# Designing a nanobody against TonB

The target is the energy transducer TonB from an Acidobacteriota bacterium, possibly a single domain of it. The binding site combines strands, neighbouring loops and a little helix.

Target sequence: MTGEDIRPALPIRGSDPQVNPWELHEEGDVIVEITVDEAGNVVDKKILSSMGLAIDRKVLLALETWHFHPATRDGIPIPSRQDVHYHFKPS

Starting nanobody: QVQLVESGGALVQPGGSLRLSCAASGFTVSSYAMRWYRQAPGKEREWVAGMANGRGFRSYEDSVKGRFTISRDDARNTVYLQMNSLKPEDTAVYYCNVSDDGDYWGQGTQVTVSS

The two are predicted to dock like this:
Amino acid sequence: MTGEDIRPALPIRGSDPQVNPWELHEEGDVIVEITVDEAGNVVDKKILSSMGLAIDRKVLLALETWHFHPATRDGIPIPSRQDVHYHFKPS
Amino acid sequence: QVQLVESGGALVQPGGSLRLSCAASGFTVSSYAMRWYRQAPGKEREWVAGMANGRGFRSYEDSVKGRFTISRDDARNTVYLQMNSLKPEDTAVYYCNVSDDGDYWGQGTQVTVSS
């Protein structure tokens, strides 16, 4: 059931994860699969790549604050999933 | 005045790499979601990659995952698209985009992947 004009959910606004410099021991990514509903809200989150419980938790909390323009199929809002990548580097 | 100026497009062979730049003025790139789109001849403009405001989590269209990387240099107020393992189907005009209460687009930069 494809061939339609499908556009992804795009971030509008939200808060950064509150990761302190002393929590970063190595460079890496936290990757989270998010589900965005038709209203643009993050309704599910799954860690795909972890940097440890403390950092992961802060990323997940931040993602709860995010609002998206929802994905659309031929201009009609639909739920969607996408991977979001947070990159962290020790200062 | 909001302006976006893309650069770095070129003719490359399949498997090659390019880095596109989007120099922004009139706003701070870290304050808004920044995006790359592309448009191949005869096709609609399609989203390629995005970087959220603030810390800037990154997201990618499935066909470019693992090959393209969006990044940002806040000191230069510039967004980049690093394109590796280029394929003929990546041939397009690439556009930088920012949305606030409306869409702002650059003029585009042509990427051609051909042997």

Numbering runs sequentially along each chain and follows no antibody scheme. All structures and binding outcomes here are computed, and none has been tested by experiment.

The site includes the target's strand residues L10, P11, F68 and Q82 through F88, along with D16, P17 and W66 in loops. The nanobody meets it mostly through CDR2, with help from CDR1 and the framework. Each trial mutates the current lead, initially the starting nanobody, and is judged against it.

## Trial 1: G54M

Q: Is predicted binding enhanced by the G54M variant?

A: No, greatly diminished. The binder's G54, in CDR2, only grazes the target's D16, and with methionine there the complex cannot be modelled reliably. A long side chain may not fit this part of the loop.

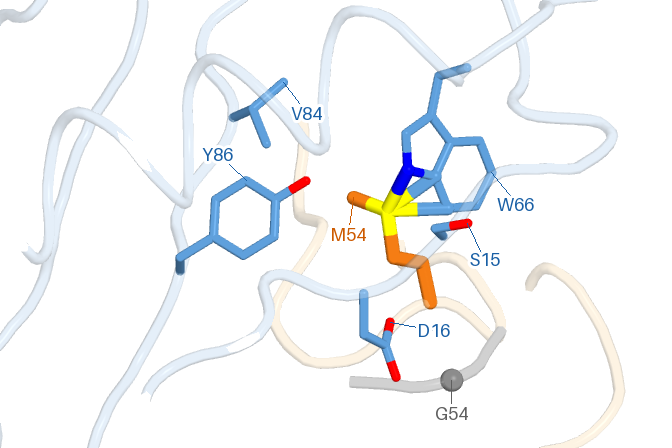
G54M near the target's D16, W66 and Y86, with the old side chain gray, the new one orange and target residues blue. Throughout, dashed lines are the polar contacts of just the one model drawn; only those that persist from model to model count as bonds in the text.

## Trial 2: R58K

Q: True or false: R58K is predicted to favor binding.

A: False; it is expected to disfavor it. The binder's R58, in CDR2, forms a backbone-to-backbone hydrogen bond with the target's H85. Lysine could offer the same bond and charge, yet the binding mode becomes uncertain. The contacts do not explain why.

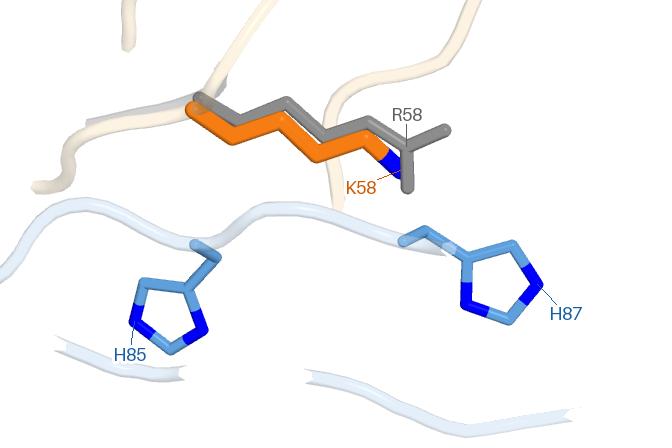
R58K beside the target's H85 and H87.

## Trial 3: G54R and F57I

Q: Is modelled binding tighter, looser or the same with G54R and F57I?

A: Much looser. The binder's F57, in CDR2, nestles among the target's P11, L63, W66, F68, V84 and Y86. Isoleucine may fill this hydrophobic pocket poorly, and arginine may crowd position 54. No dependable complex emerges, and the two effects cannot be separated.

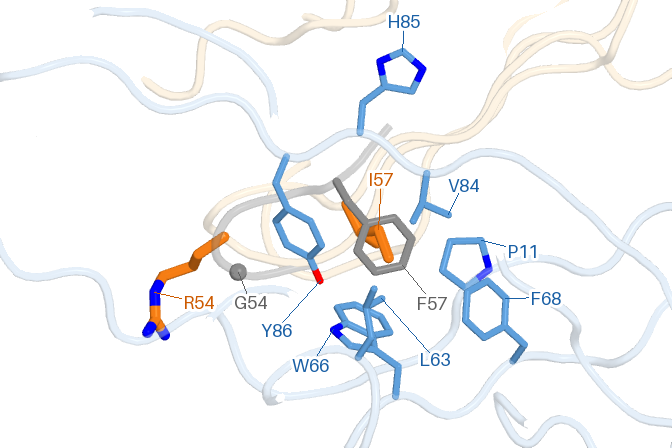
G54R and F57I with the target's P11, W66, F68 and Y86.

## Trial 4: R35A and R55S

Q: What is the computed verdict on R35A with R55S?

A: Detrimental. The binder's R35, in CDR1, rests on the target's L10. Its R55, in CDR2, makes a backbone hydrogen bond to the target's D16 and lies against D16, P17, Y86 and F88. Shortening both plausibly removes useful contact surface, and the nanobody's placement becomes unclear.

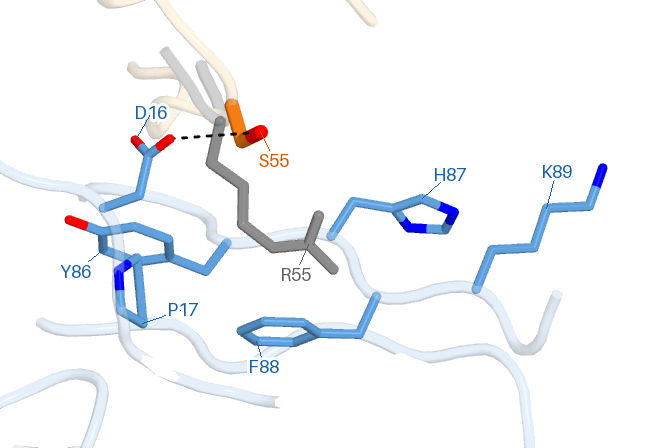
R55S near the target's D16, P17, Y86 and F88.

## Trial 5: A33H and G56V

Q: How do A33H and G56V change predicted affinity?

A: They probably lower it sharply. The binder's A33 (CDR1) brushes the target's P11, and its G56 (CDR2) brushes the target's H85. The variant has no trustworthy bound structure, perhaps because one or both positions lack room for a larger residue.

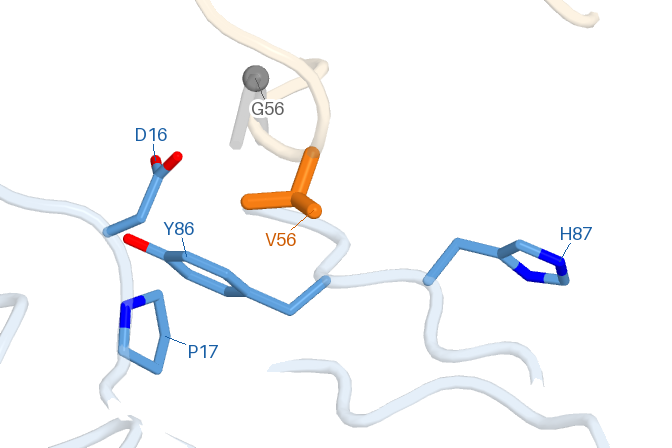
G56V near the target's D16, P17, Y86 and H87.

## Trial 6: G56D

Q: Say we engineer G56D into the binder. Is a gain, a loss or no real change expected?

A: A large loss. This time the glycine near the target's H85 changes alone, and the complex is again unresolved. Position 56 may need glycine's small size or backbone freedom, which neither aspartate nor valine offers.

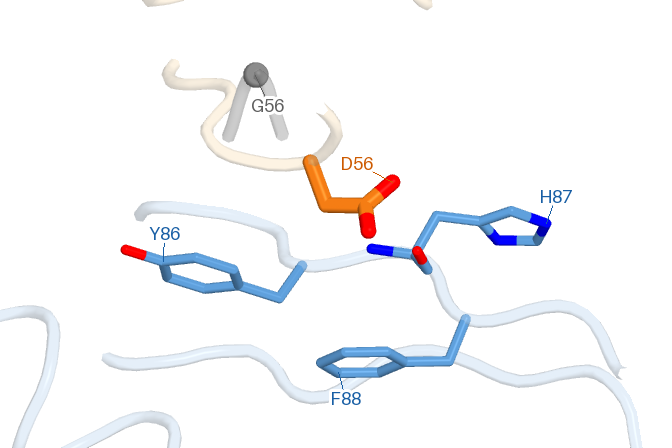
G56D beside the target's Y86, H87 and F88.

## Trial 7: R55G and R58N

Q: Do R55G and R58N enhance predicted binding?

A: No, they diminish it severely. Glycine removes the side chain lying along the target's D16, P17, Y86 and F88, while asparagine alters the residue paired with the target's H85. Either could account for the failure to find a convincing bound arrangement.

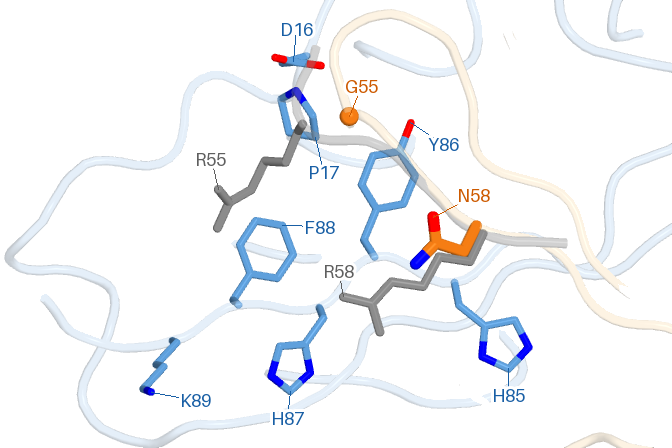
R55G and R58N with the target's D16, P17 and H85 through K89.

## Trial 8: N53S

Q: True or false: N53S would favor binding in the model.

A: True. The binder's N53, in CDR2, presses against the target's W66, whereas serine only skims W66 and D16. Less contact is no obvious explanation for a gain, though a smaller residue might let the loop settle more comfortably. N53S joins the current lead.

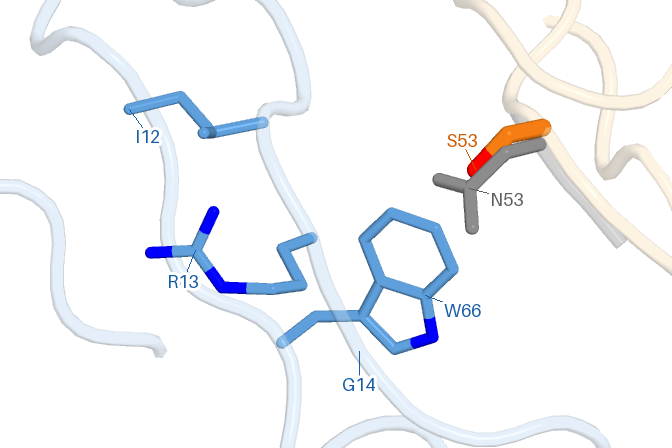
N53S near the target's I12, R13, G14 and W66.

## Trial 9: R55Q

Q: Does R55Q make predicted binding tighter, looser or the same?

A: Tighter. Glutamine keeps the backbone hydrogen bond to the target's D16 and still touches D16 and Y86. It gives up P17 and F88 but adds a hydrogen bond to the backbone of H87. That bond may outweigh the losses, which include one between the binder's S59 and the target's D83 backbone. R55Q is carried forward.

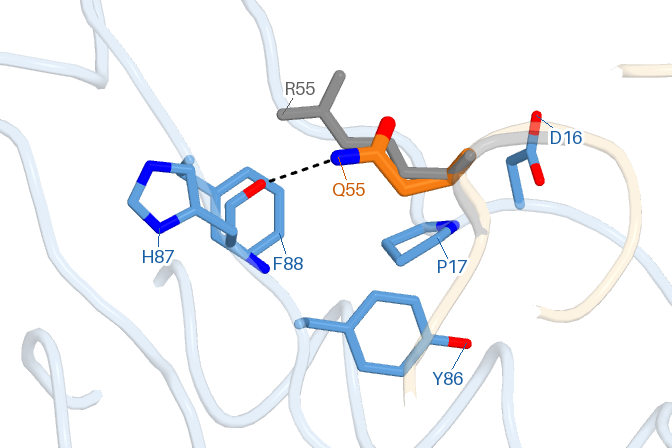
R55Q among the target's D16, P17, Y86, H87 and F88.

## Trial 10: R35F

Q: What is the predicted verdict on R35F?

A: Neutral. Phenylalanine retains arginine's contact with the target's L10 and also reaches P11. A ring suits these nonpolar residues, but the extra contact brings no clear benefit, and the current lead keeps R35.

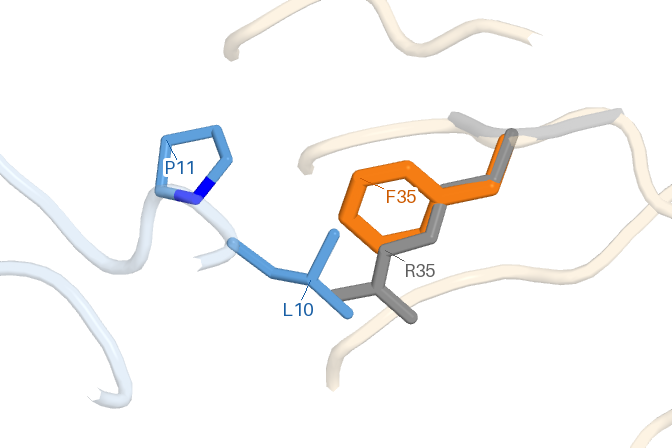
R35F beside the target's L10 and P11.

## Trial 11: G54R and F57Y

Q: How do G54R and F57Y affect computed affinity?

A: They probably lower it greatly. Tyrosine brings a hydroxyl to the hydrophobic pocket around the target's W66 and F68, and arginine again adds bulk near D16. With no reliable complex and both mutations present, tyrosine's own effect remains unknown.

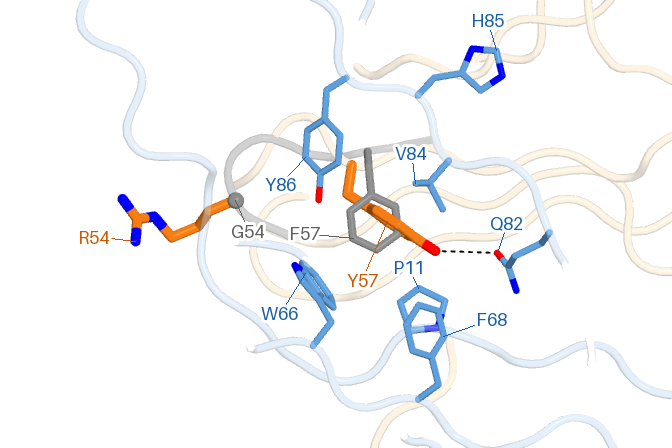
G54R and F57Y with the target's P11, W66, F68 and Y86.

## Trial 12: F57L

Q: Say we introduce F57L. Is the prediction a gain, a loss or no real change?

A: A heavy loss. Phenylalanine sits among the target's P11, L63, W66, F68, V84 and Y86, while the leucine variant cannot be placed with confidence. Hydrophobicity alone seems insufficient here; the ring's size and flat shape probably matter.

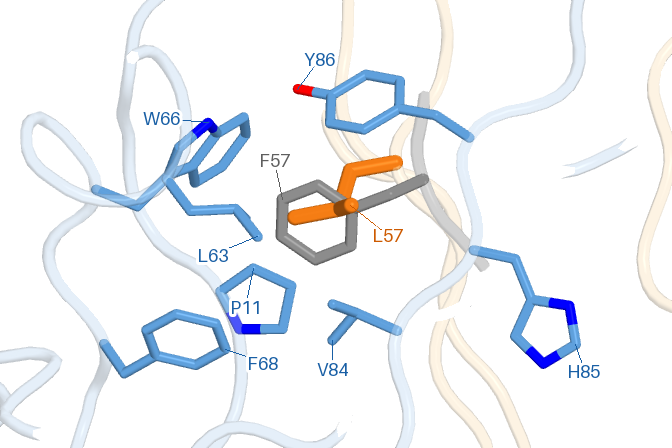
F57L among the target's P11, L63, W66, F68, V84 and Y86.

## Trial 13: R58N and S59R

Q: Is modelled binding enhanced by R58N with S59R?

A: No, strongly diminished. In the current lead, R58 pairs with the target's H85 and leans on H87, while S59, also in CDR2, hydrogen bonds to the target's Q82. The variant has no well-defined binding mode. Arginine may be ill suited to the nonpolar surface near position 59, but R58N could also be responsible.

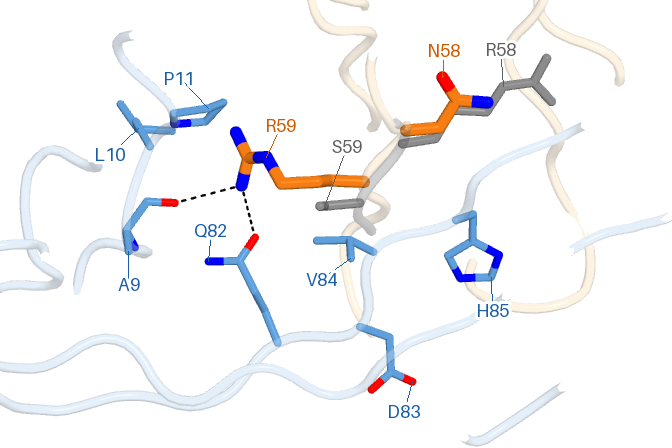
R58N and S59R with the target's L10, P11 and Q82 through H85.

## Trial 14: R58T and S59M

Q: True or false: R58T with S59M is expected to favor binding.

A: True. Threonine preserves the backbone pairing with the target's H85 but lets go of H87. Methionine trades serine's hydrogen bond for contact with the target's L10, P11, F68, Q82 and V84, while the binder's F57 loses touch with L63. Covering this largely nonpolar patch plausibly helps, as may threonine's preference for strands, but neither mutation is tested alone. Both enter the current lead.

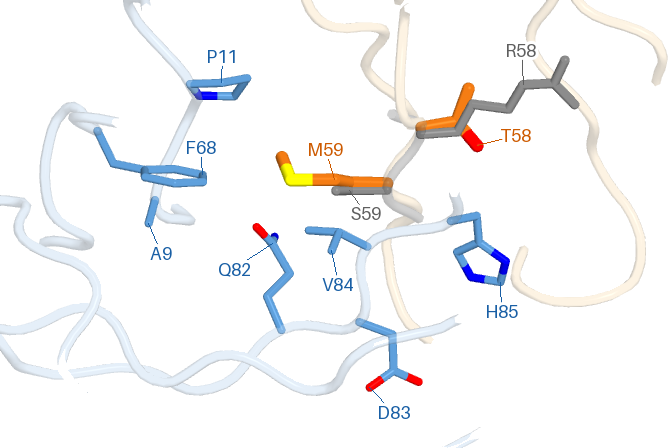
R58T and S59M with the target's P11, F68, Q82, V84 and H85.

## Trial 15: Y32K and R35F

Q: Is computed binding tighter, looser or the same with Y32K and R35F?

A: Tighter. Position 32, in CDR1, has no consistent target contact as either tyrosine or lysine. F35 again extends the contact from the target's L10 to P11, and the binder's framework R45 gains a backbone hydrogen bond to the target's R7. R35F alone was neutral on an earlier lead, so the gain could reflect Y32K, the pairing or the altered CDR2. Both mutations are kept.

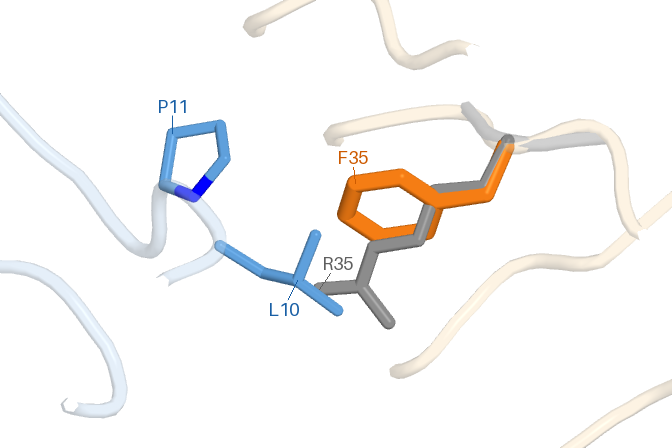
R35F against the target's L10 and P11.

## Trial 16: F35Y and F57W

Q: What is the modelled verdict on F35Y with F57W?

A: Highly detrimental. Y35 still touches the target's L10 and P11. W57 hydrogen bonds to the target's D16 and reaches P17, V59, L63 and H85, retaining W66, V84 and Y86 but leaving P11 and F68.

The binder's Q55 loses its bond to the target's H87 backbone, while new backbone bonds link Q55 to Y86 and the binder's G56 to H87. The larger ring seems to rearrange the loop unfavorably despite the added contacts, although F35Y may share the blame.

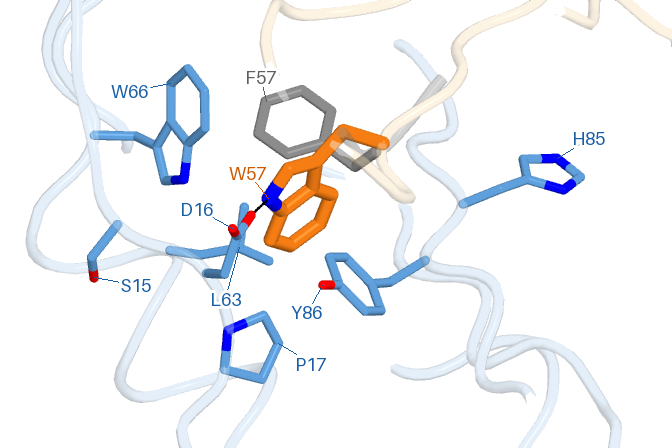
F57W among the target's D16, P17, L63, W66, H85 and Y86.

## Trial 17: F57I

Q: How does F57I alone change predicted affinity?

A: It probably lowers it a great deal. Isoleucine holds on to the target's W66, V84 and Y86 but misses P11 and F68. The binder's Q55 also loses its contact with Y86 and its bond to the H87 backbone. An underfilled pocket appears to unsettle the neighbouring residues too.

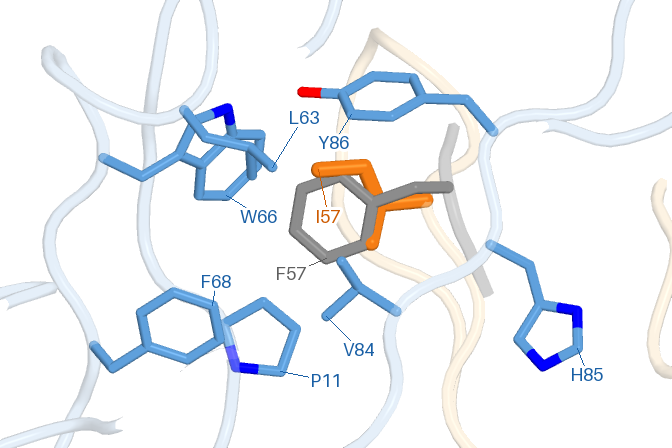
F57I with the target's P11, W66, F68, V84 and Y86.

## Trial 18: S53G and G54T

Q: Say we combine S53G and G54T. Is a gain, a loss or no real change predicted?

A: No real change. G53 skims the target's D16 and W66 as serine does. T54 adds a backbone hydrogen bond to D16, while the binder's F57 loses the target's F68, and these effects may cancel. Position 54 can thus accept a modest side chain, at least beside a glycine. The current lead stands.

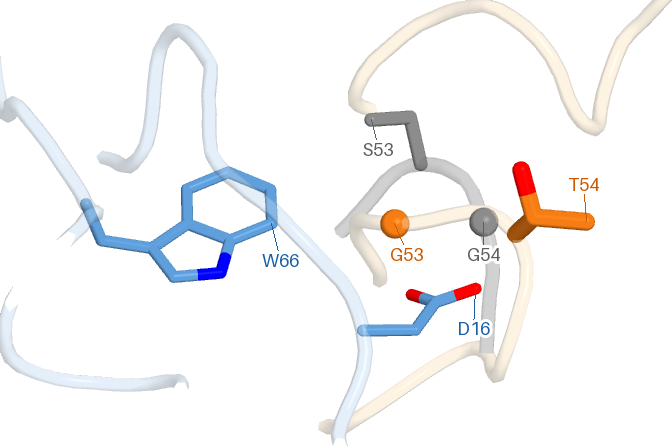
S53G and G54T near the target's D16 and W66.

## Trial 19: M59L

Q: Does M59L enhance predicted binding?

A: No, it is essentially unaltered. Leucine keeps methionine's contacts with the target's P11 and Q82 but drops F68 and V84, suggesting some latitude in how this patch is covered. M59 stays.

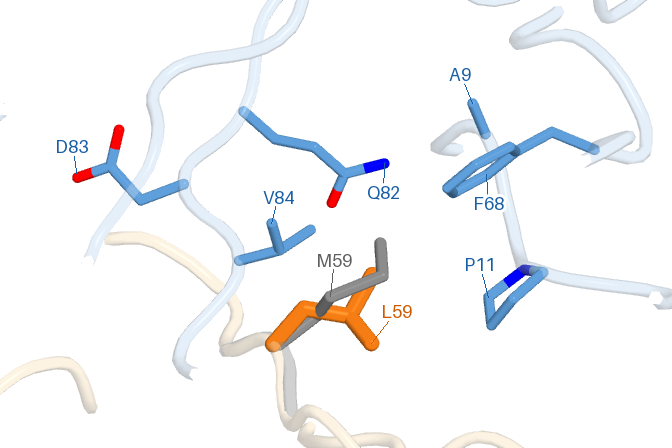
M59L near the target's P11, F68, Q82 and V84.

## The final design

The best design comes from trial 15 and carries Y32K, R35F, N53S, R55Q, R58T and S59M. It is predicted to bind far better than the starting nanobody, with a confidently modelled interface.

Final sequence: QVQLVESGGALVQPGGSLRLSCAASGFTVSSKAMFWYRQAPGKEREWVAGMASGQGFTMYEDSVKGRFTISRDDARNTVYLQMNSLKPEDTAVYYCNVSDDGDYWGQGTQVTVSS

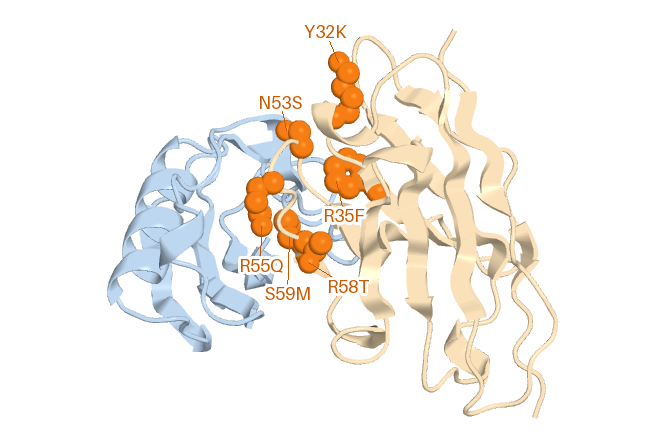
The whole final complex, with the target pale blue, the binder pale orange and the side chains that differ from the start as orange spheres.

## What this target wants from a binder

The predictions favor phenylalanine at binder position 57, set among the target's P11, W66, F68, V84 and Y86. Around it, they favor nonpolar cover for the target's P8, L10 and P11, supplied by the binder's F35, W47, A52 and M59, with leucine serving about as well at 59.

Along the target's strand, the favored contacts are hydrogen bonds to backbone: glutamine at binder position 55 reaches H87, and threonine at 58 pairs with H85. The framework's Y60 adds a backbone bond to the target's Q82. Salt bridges from the binder's E44 and K65 to the target's R7 and D83 are present in both the starting and final designs, though their worth is untested.

The predictions also favor compact residues at binder positions 53 and 54, and glycine at 56. They argue against long side chains at 54, leucine or isoleucine at 57, and lysine at 58. Tyrosine or tryptophan at 57, asparagine at 58, arginine at 59, histidine at 33 and very small residues at 55 are suspect too, although each fares poorly only alongside another mutation.